# Reshaping a nanobody against a Kitasatospora PqqD family chaperone

We started with a 125-residue nanobody that had no reliable pose on its target, a lasso peptide biosynthesis PqqD family chaperone from an unclassified Kitasatospora. Every structure and binding effect you will meet was computed rather than measured.

The target: MTPRVVPHVTLVRESEAAVLLDKKSGKYFRLNRLGADVFELLSAGQSPEEITETLRKRFPAARERIPEDVLRLVEQLRAARIVVDR

The starting nanobody: QVQLQESGGGTVQPGGSLKLSCSAAPESFKKFNHMGWFRQAPGQEREFVAGIDASGLLTYYADSVKGRFTISRDNAMNAVYLQMNSVKAEDTAVYYCAATRSRRPSRRAEDWAYWGQGTQVTVSS

The two are predicted to dock like this:
């Protein structure tokens, strides 16, 4: 049961941040650097647990907060219908 | 009961900048999954401006303010902020802080359960 990004939402990087565009609704969301990295790892097929470990290595100064931030963001993306479970 | 407290409103010149703040008691702030700003000009319906999720990682904006306004969140201060840059006469309105415990982001006023009293922003020469 791995969350995955729906096909009608695309990510465009803007420097460190990113914009998510929902092609069906025309609505957009912005993600900061950490959020953009989470989204890209989800798109690459990583589970939240794998994403957490990847980002803890990438951002060691933030390693304590990363598990909660990843879980919260995935839940927000699920509530926004950007992410679904398979 | 739940009290959202706005501040920072005032008069600003076209092209200028202003920063609005909204705070809540820590026990209430922790439970909000989204906070944001709406605005209302006289004779108009309340219009969505900007929203931010509990993590601070996800933000969203009305098209009319995209690129000019930035919402941010400081969980240590139990506050959200709206940085308004390149303001226009059309930005003149009462700005309301809003919050919801729902995890679903929304741009619709009826989906937001908690509201501040509003703070006036006036853009004039």
């Amino acid at each position: 049961m791995t969350p995955r990004v729906v096909p009608h939402v695309t990510l465009v990087r803007e420097s460190e941040a990113a914009v998510l565009l929902d092609k069906k609704s025309g609505k957009y969301f912005r993600l900061n650097r950490l959020g953009a990295d989470v989204f890209e790892l989800l798109s690459a097929g990583q589970s939240p647990e794998e994403i957490t470990e990847t980002l803890r290595k990438r951002f060691p100064a933030a390693r304590e907060r990363i598990p909660e931030d990843v879980l919260r963001l995935v839940e927000q993306l699920r509530a926004a219908r950007i992410v679904v479970d398979r | 009961q739940v009290q959202l407290q706005e501040s920072g409103g005032g008069t600003v010149q076209p092209g200028g900048s202003l920063k609005l703040s909204c705070s809540a008691a820590p026990e209430s702030f922790k439970k909000f999954n989204h906070m944001g700003w709406f605005r209302q000009a006289p004779g108009q319906e309340r219009e969505f401006v900007a929203g931010i999720d509990a993590s601070g990682l996800l933000t969203y904006y009305a098209d009319s303010v995209k690129g000019r306004f930035t919402i941010s969140r400081d969980n240590a201060m139990n506050a959200v902020y709206l940085q308004m840059n390149s303001v226009k006469a059309e930005d003149t309105a009462v700005y309301y802080c809003a919050a919801t415990r729902s995890r679903r982001p929304s741009r619709r006023a009826e989906d937001w359960a908690y509201w501040g009293q509003g703070t006036q922003v006036t853009v004039s020469s």

Numbering runs sequentially along each chain, not by an antibody scheme. Each variant mutated the working design, our best nanobody up to that point.

## 1. Thr59Ile

Thr59, in the nanobody's CDR2, had no assignable partner. Taken on its own, Thr59Ile appeared to disfavor predicted binding, so threonine stayed. There was still no dependable pose to explain why.

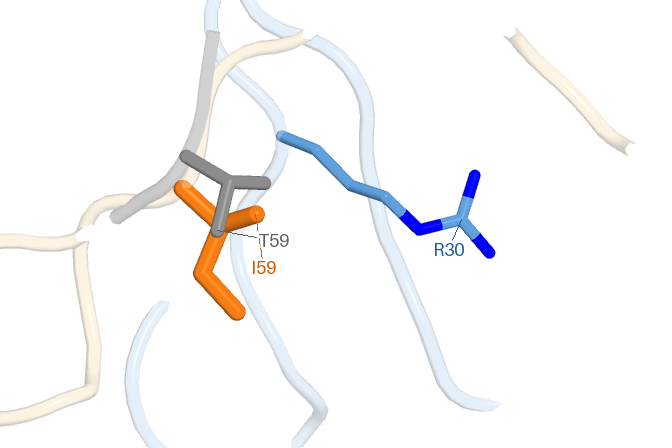
Thr59Ile near target Arg30, with the old side chain gray, the new one orange and the target's residues blue. Only one of the repeated predictions is pictured each time, with dashes for its possible hydrogen bonds; a bond that most other predictions lack is treated as absent in the text.

## 2. Thr59Glu and Arg107Glu

Next, glutamate replaced both Thr59 and CDR3's Arg107, neither with known contacts. This variant, set against the working design, was a weaker predicted binder and was dropped. Its placement remained uncertain, and neither mutation could be singled out.

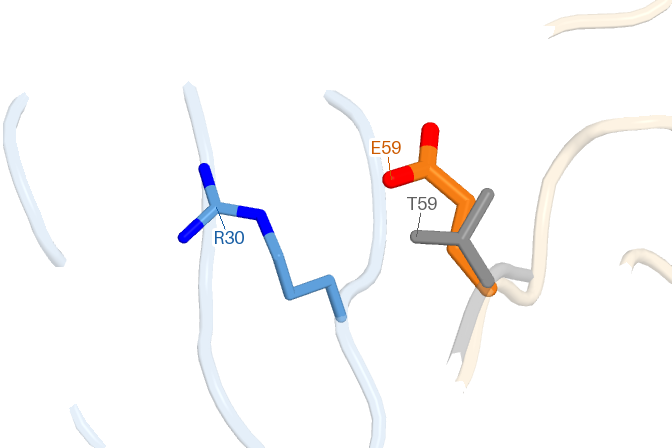
Thr59Glu near target Arg30.

## 3. Pro105Ile

Pro105, in CDR3, also lacked a defined partner. In the Pro105Ile variant, modelled recognition of the target was far better, giving us a new working design. A credible pose emerged, with isoleucine against the target's strand residue Phe29 and helix residue Gln76. Covering that aromatic ring with a nonpolar side chain plausibly anchored the loop.

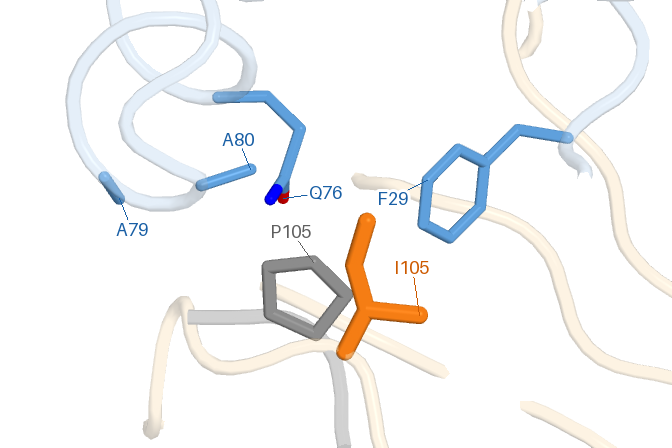
Pro105Ile with target Phe29, Gln76, Ala79 and Ala80.

## 4. Arg104Lys

Next door, Arg104 made no lasting contact with the target. Computationally, the nanobody carrying Arg104Lys bound favorably compared with the working design, and we kept it. Lysine found no steady partner either, although binder Asp63 gained a hydrogen bond to target Tyr28. Any benefit was presumably indirect.

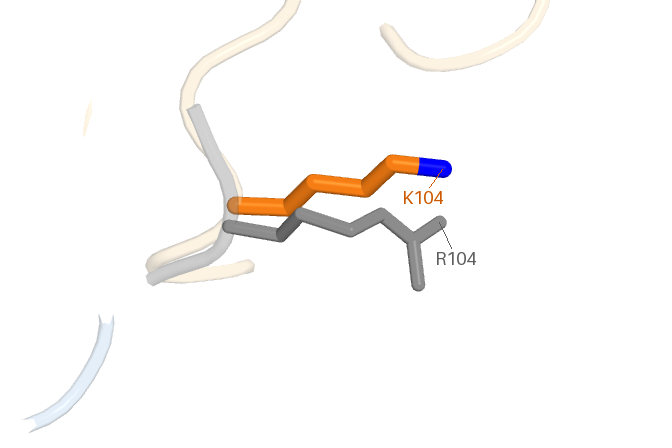
Arg104Lys, with no target residue close enough to draw.

## 5. His34Leu, Ser55Gly and Ile105Pro

CDR1's His34 hydrogen-bonded to target Gln76, CDR2's Ser55 lay against target Asp69, Arg72 and Leu73, and Ile105 touched target Phe29 and Gln76. Taken together, these mutations appeared to favor predicted binding, and all were carried forward.

Leu34 had no steady partner, Gly55 only grazed the helix, and the restored proline met target Phe29 and Ala80. Binder Ala54 and Tyr60 now rested on target Arg72 and Phe29 respectively, and the binder's Gly56 backbone hydrogen-bonded to target Asn32. Meanwhile, binder Asp63 lost its hydrogen bond, and binder Arg103 lost its bonds to target Glu75 and Gln76. Glycine may have let CDR2 settle closer, but no mutation was isolated.

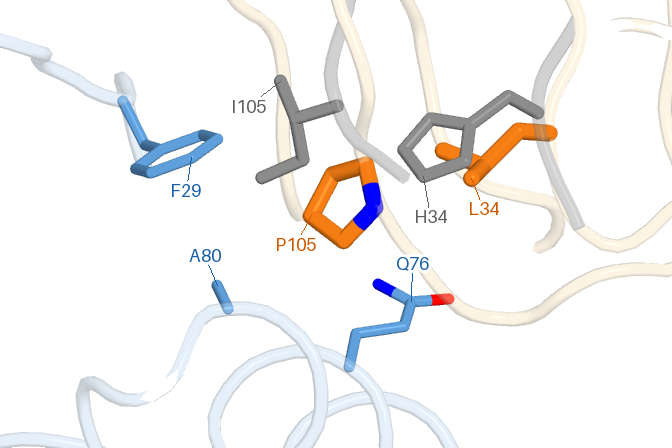
Ile105Pro and His34Leu with target Phe29, Gln76 and Ala80.

## 6. Asp53Leu

Asp53, in CDR2, touched and hydrogen-bonded to target Gln76. The Asp53Leu variant was a much weaker predicted binder than the working design, and we discarded it. No trustworthy pose remained. Leucine may have been too bulky and greasy for this polar spot.

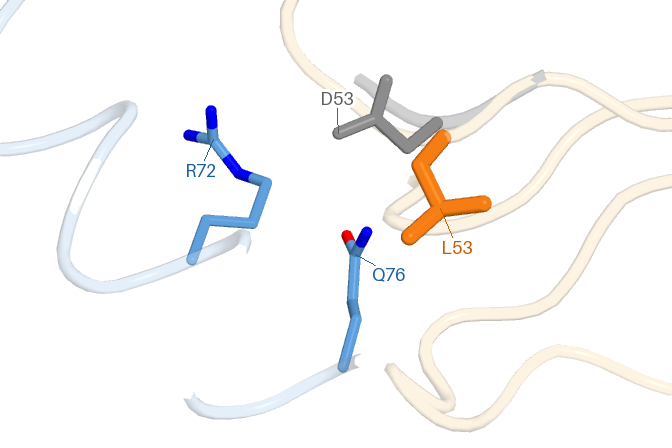
Asp53Leu, laid onto the earlier design's pose, with target Arg72 and Gln76.

## 7. Pro105Thr

Pro105 sat against target Phe29 and Ala80. With Pro105Thr, computed recognition was poorer, so proline stayed. Threonine held on to Phe29 but lost Ala80. This nonpolar patch probably suited a hydroxyl less well than proline's ring.

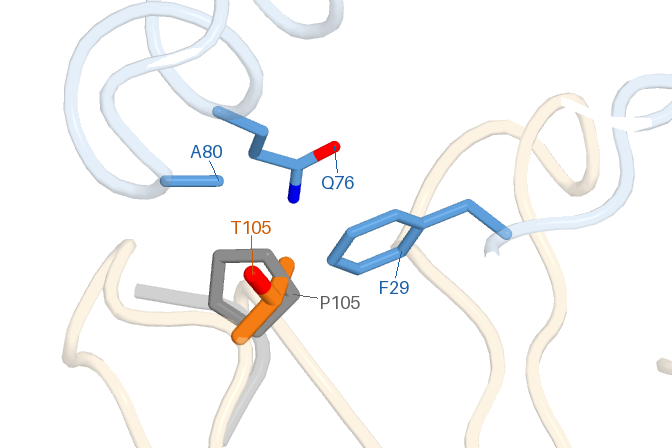
Pro105Thr with target Phe29, Gln76 and Ala80.

## 8. Asn33Gln and Arg103Phe

CDR1's Asn33 only brushed target Arg72 and Gln76, while CDR3's Arg103 leaned on target Glu75. Computationally, the double mutant bound better, and it became the working design. The longer Gln33 reached Arg72 with a hydrogen bond, and Phe103 spread across Arg72, Glu75 and Gln76. A flat ring can cover the carbon stems of such polar residues, though either mutation might have supplied the gain.

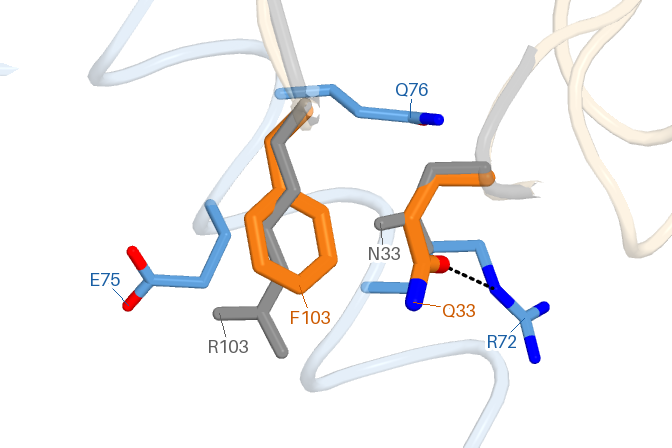
Arg103Phe and Asn33Gln with target Arg72, Glu75 and Gln76.

## 9. Asp53Ser and Leu57Phe

Asp53 now simply rested on target Gln76. Leu57, also in CDR2, nestled against target Asn32, Leu34, Gly35 and Asp69, with a backbone-to-backbone hydrogen bond to Asn32. As a pair, these mutations appeared to strongly disfavor predicted binding, and neither was kept.

Ser53 scarcely reached Gln76, though the binder's Gln33 backbone gained a hydrogen bond there. Phe57 retained the backbone bond but traded target Leu34 and Gly35 for Leu73. Perhaps the ring fitted this niche poorly.

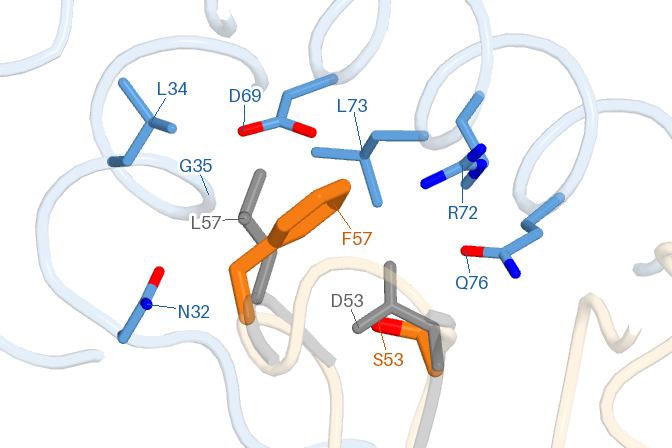
Leu57Phe and Asp53Ser with target Asn32, Leu34, Gly35, Asp69, Arg72, Leu73 and Gln76.

## 10. Leu57Trp and Pro105His

Here the mutations replaced Leu57, in its niche by target Asn32, and Pro105, on target Phe29 and Ala80. This variant was a far weaker predicted binder, leaving the working design unchanged.

Yet Trp57 kept leucine's contacts and added target Val38, Leu55, Val70 and Leu73. His105 stayed on Phe29 and exchanged Ala80 for hydrogen bonds to target Gln76, as binder Arg107 lost its bond to the target's Tyr28 backbone. Crowding might be responsible, but the contacts alone did not explain so large a drop.

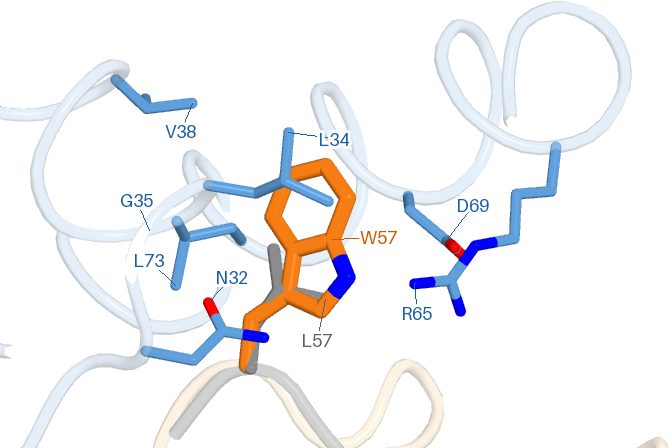
Leu57Trp with target Asn32, Leu34, Gly35, Val38, Arg65, Asp69 and Leu73.

## 11. Gly55Tyr

Gly55 skimmed target Arg65, Asp69 and Arg72. In the Gly55Tyr variant, modelled recognition was much poorer, and we kept glycine. Tyrosine hydrogen-bonded to target Glu68 and lay on Arg72, but binder Ala54 came off Arg72 and binder Leu57 off target Gly35. The large ring probably pushed its neighbors away.

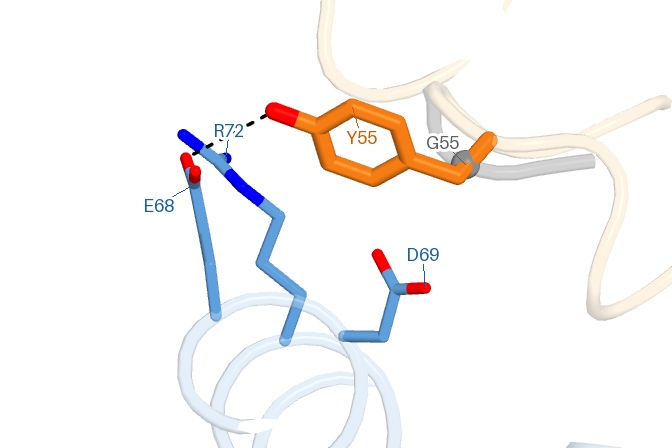
Gly55Tyr with target Glu68, Asp69 and Arg72.

## 12. Leu57Pro, Leu58Met and Phe103Trp

Leu57 held the backbone bond to target Asn32, Leu58 touched target Phe29, Leu31 and Leu73, and Phe103 covered target Arg72, Glu75 and Gln76. Computationally, this triple mutant bound very unfavorably by comparison and was set aside. It had no convincing pose. Proline lacks a backbone NH and could have disrupted the pairing with Asn32, though the other mutations may have contributed.

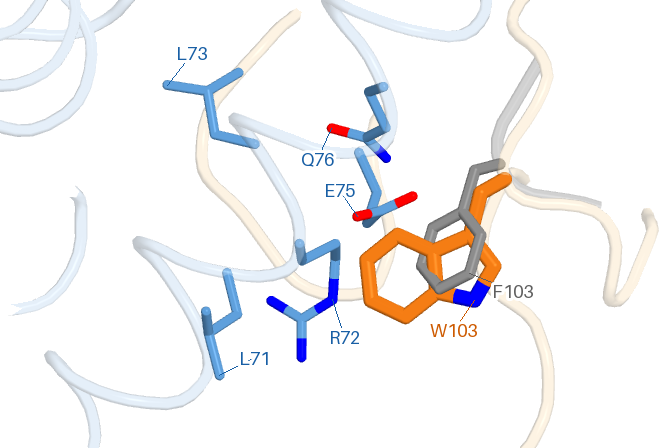
Phe103Trp, laid onto the earlier design's pose, with target Leu71, Arg72, Leu73, Glu75 and Gln76.

## 13. Gly55Glu

We returned to Gly55, lightly touching target Arg65, Asp69 and Arg72. Taken alone, Gly55Glu appeared to weigh heavily against predicted binding and was not retained. The pose became unreliable. Despite the nearby arginines, a long side chain probably lacked room, and target Glu68 and Asp69 may have repelled its charge.

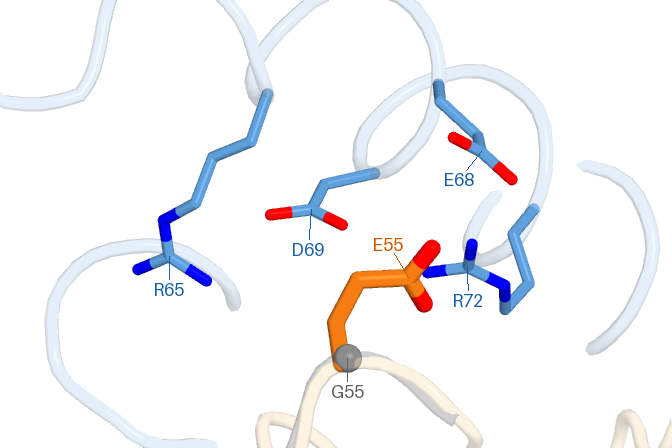
Gly55Glu, laid onto the earlier design's pose, with target Arg65, Glu68, Asp69 and Arg72.

## 14. Asp53Ser, Phe103Tyr and Arg107Glu

Asp53 touched target Gln76, Phe103 lay along that helix, and Arg107 hydrogen-bonded to the target's Tyr28 backbone. This variant was a roughly equivalent predicted binder, so the working design stood.

Tyr103 preserved phenylalanine's contacts, Ser53 hardly touched Gln76, and Glu107 had no steady partner. The binder's Gln33 backbone again bonded to Gln76, perhaps compensating. Serine's acceptability here cast suspicion on Leu57Phe in variant 9.

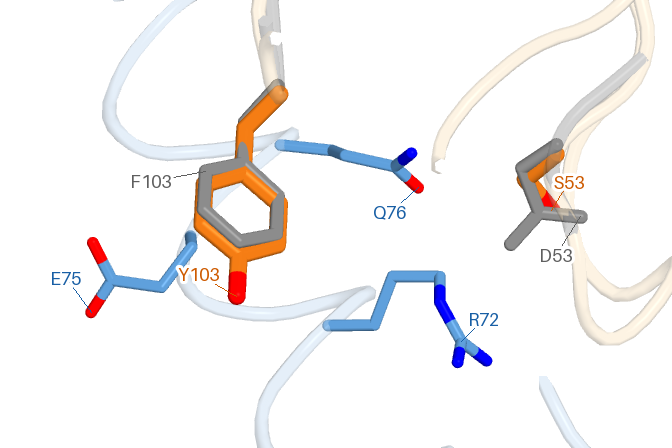
Phe103Tyr and Asp53Ser with target Arg72, Glu75 and Gln76.

## 15. Leu57Ile

Leu57 contacted target Asn32, Leu34, Gly35 and Asp69. With Leu57Ile, predicted recognition was essentially intact, and leucine stayed. Isoleucine kept the backbone bond but left Leu34 and Gly35. A new salt bridge from binder Asp53 to target Arg72, and a hydrogen bond from the binder's Gly55 backbone to target Arg65, may have offset that loss.

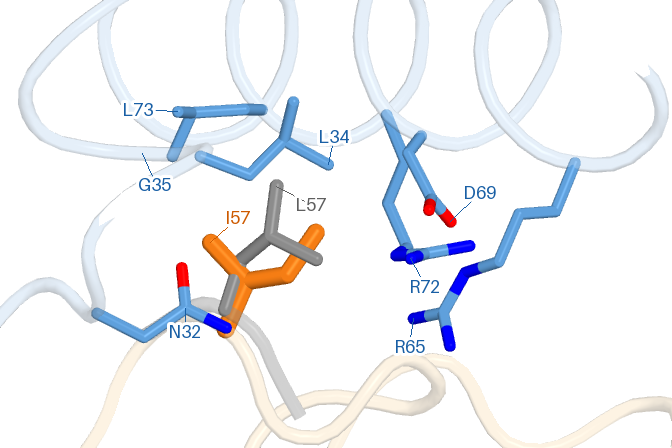
Leu57Ile with target Asn32, Leu34, Gly35, Arg65, Asp69, Arg72 and Leu73.

## 16. Gly55Arg, Phe103Gln and Lys104Val

Gly55 grazed the target's helix, Phe103 lay across it, and Lys104 just reached target Ala79. Computationally, this variant bound much less well than the working design and was dropped. No reliable pose survived. Bulk at 55 and the missing ring at 103 were plausible causes, but could not be separated from Lys104Val.

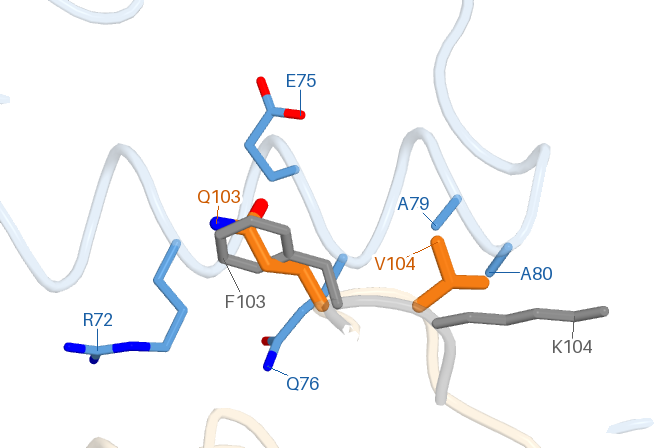
Phe103Gln and Lys104Val, laid onto the earlier design's pose, with target Arg72, Glu75, Gln76, Ala79 and Ala80.

## What the predictions favored

Variant 8 finished best, with a confidently modelled interface and far better predicted binding than the start. It carried Asn33Gln, His34Leu, Ser55Gly, Arg103Phe and Arg104Lys.

Its sequence: QVQLQESGGGTVQPGGSLKLSCSAAPESFKKFQLMGWFRQAPGQEREFVAGIDAGGLLTYYADSVKGRFTISRDNAMNAVYLQMNSVKAEDTAVYYCAATRSFKPSRRAEDWAYWGQGTQVTVSS

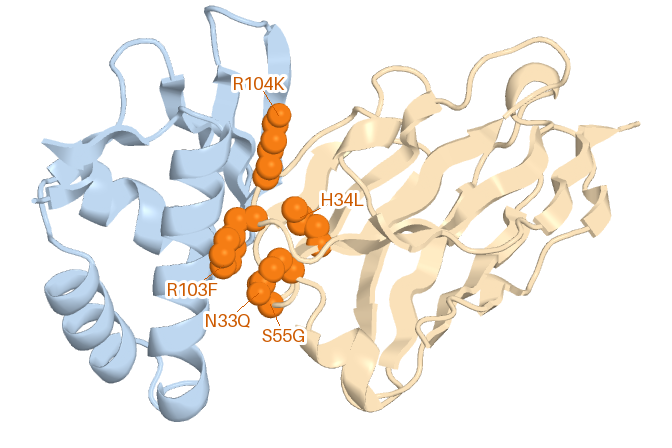
The final complex, target pale blue and binder pale orange, with side chains that differ from the start as orange spheres.

The predictions favored a binder that spanned the target's strand and neighboring helix. Along the strand and adjoining loop, binder Leu57 and Thr59 paired backbones with target Asn32 and Arg30, while binder Tyr61, Lys66 and Arg107 engaged target Tyr28. Binder Leu58, Tyr60 and Pro105 surrounded target Phe29. On the helix, binder Gln33 and Ala54 met target Arg72, binder Asp53 met Gln76, and binder Phe103 covered both.

For side chains, the models preferred leucine or isoleucine at binder position 57, phenylalanine or tyrosine at 103, nonpolar proline or isoleucine at 105 depending on context, a small polar residue at 53, and glycine at 55. They argued against large residues at 55, leucine at 53 and threonine at 105, and, less certainly, against aromatics or proline at 57. Above all, they disfavored new contacts that came at the expense of the surrounding fit.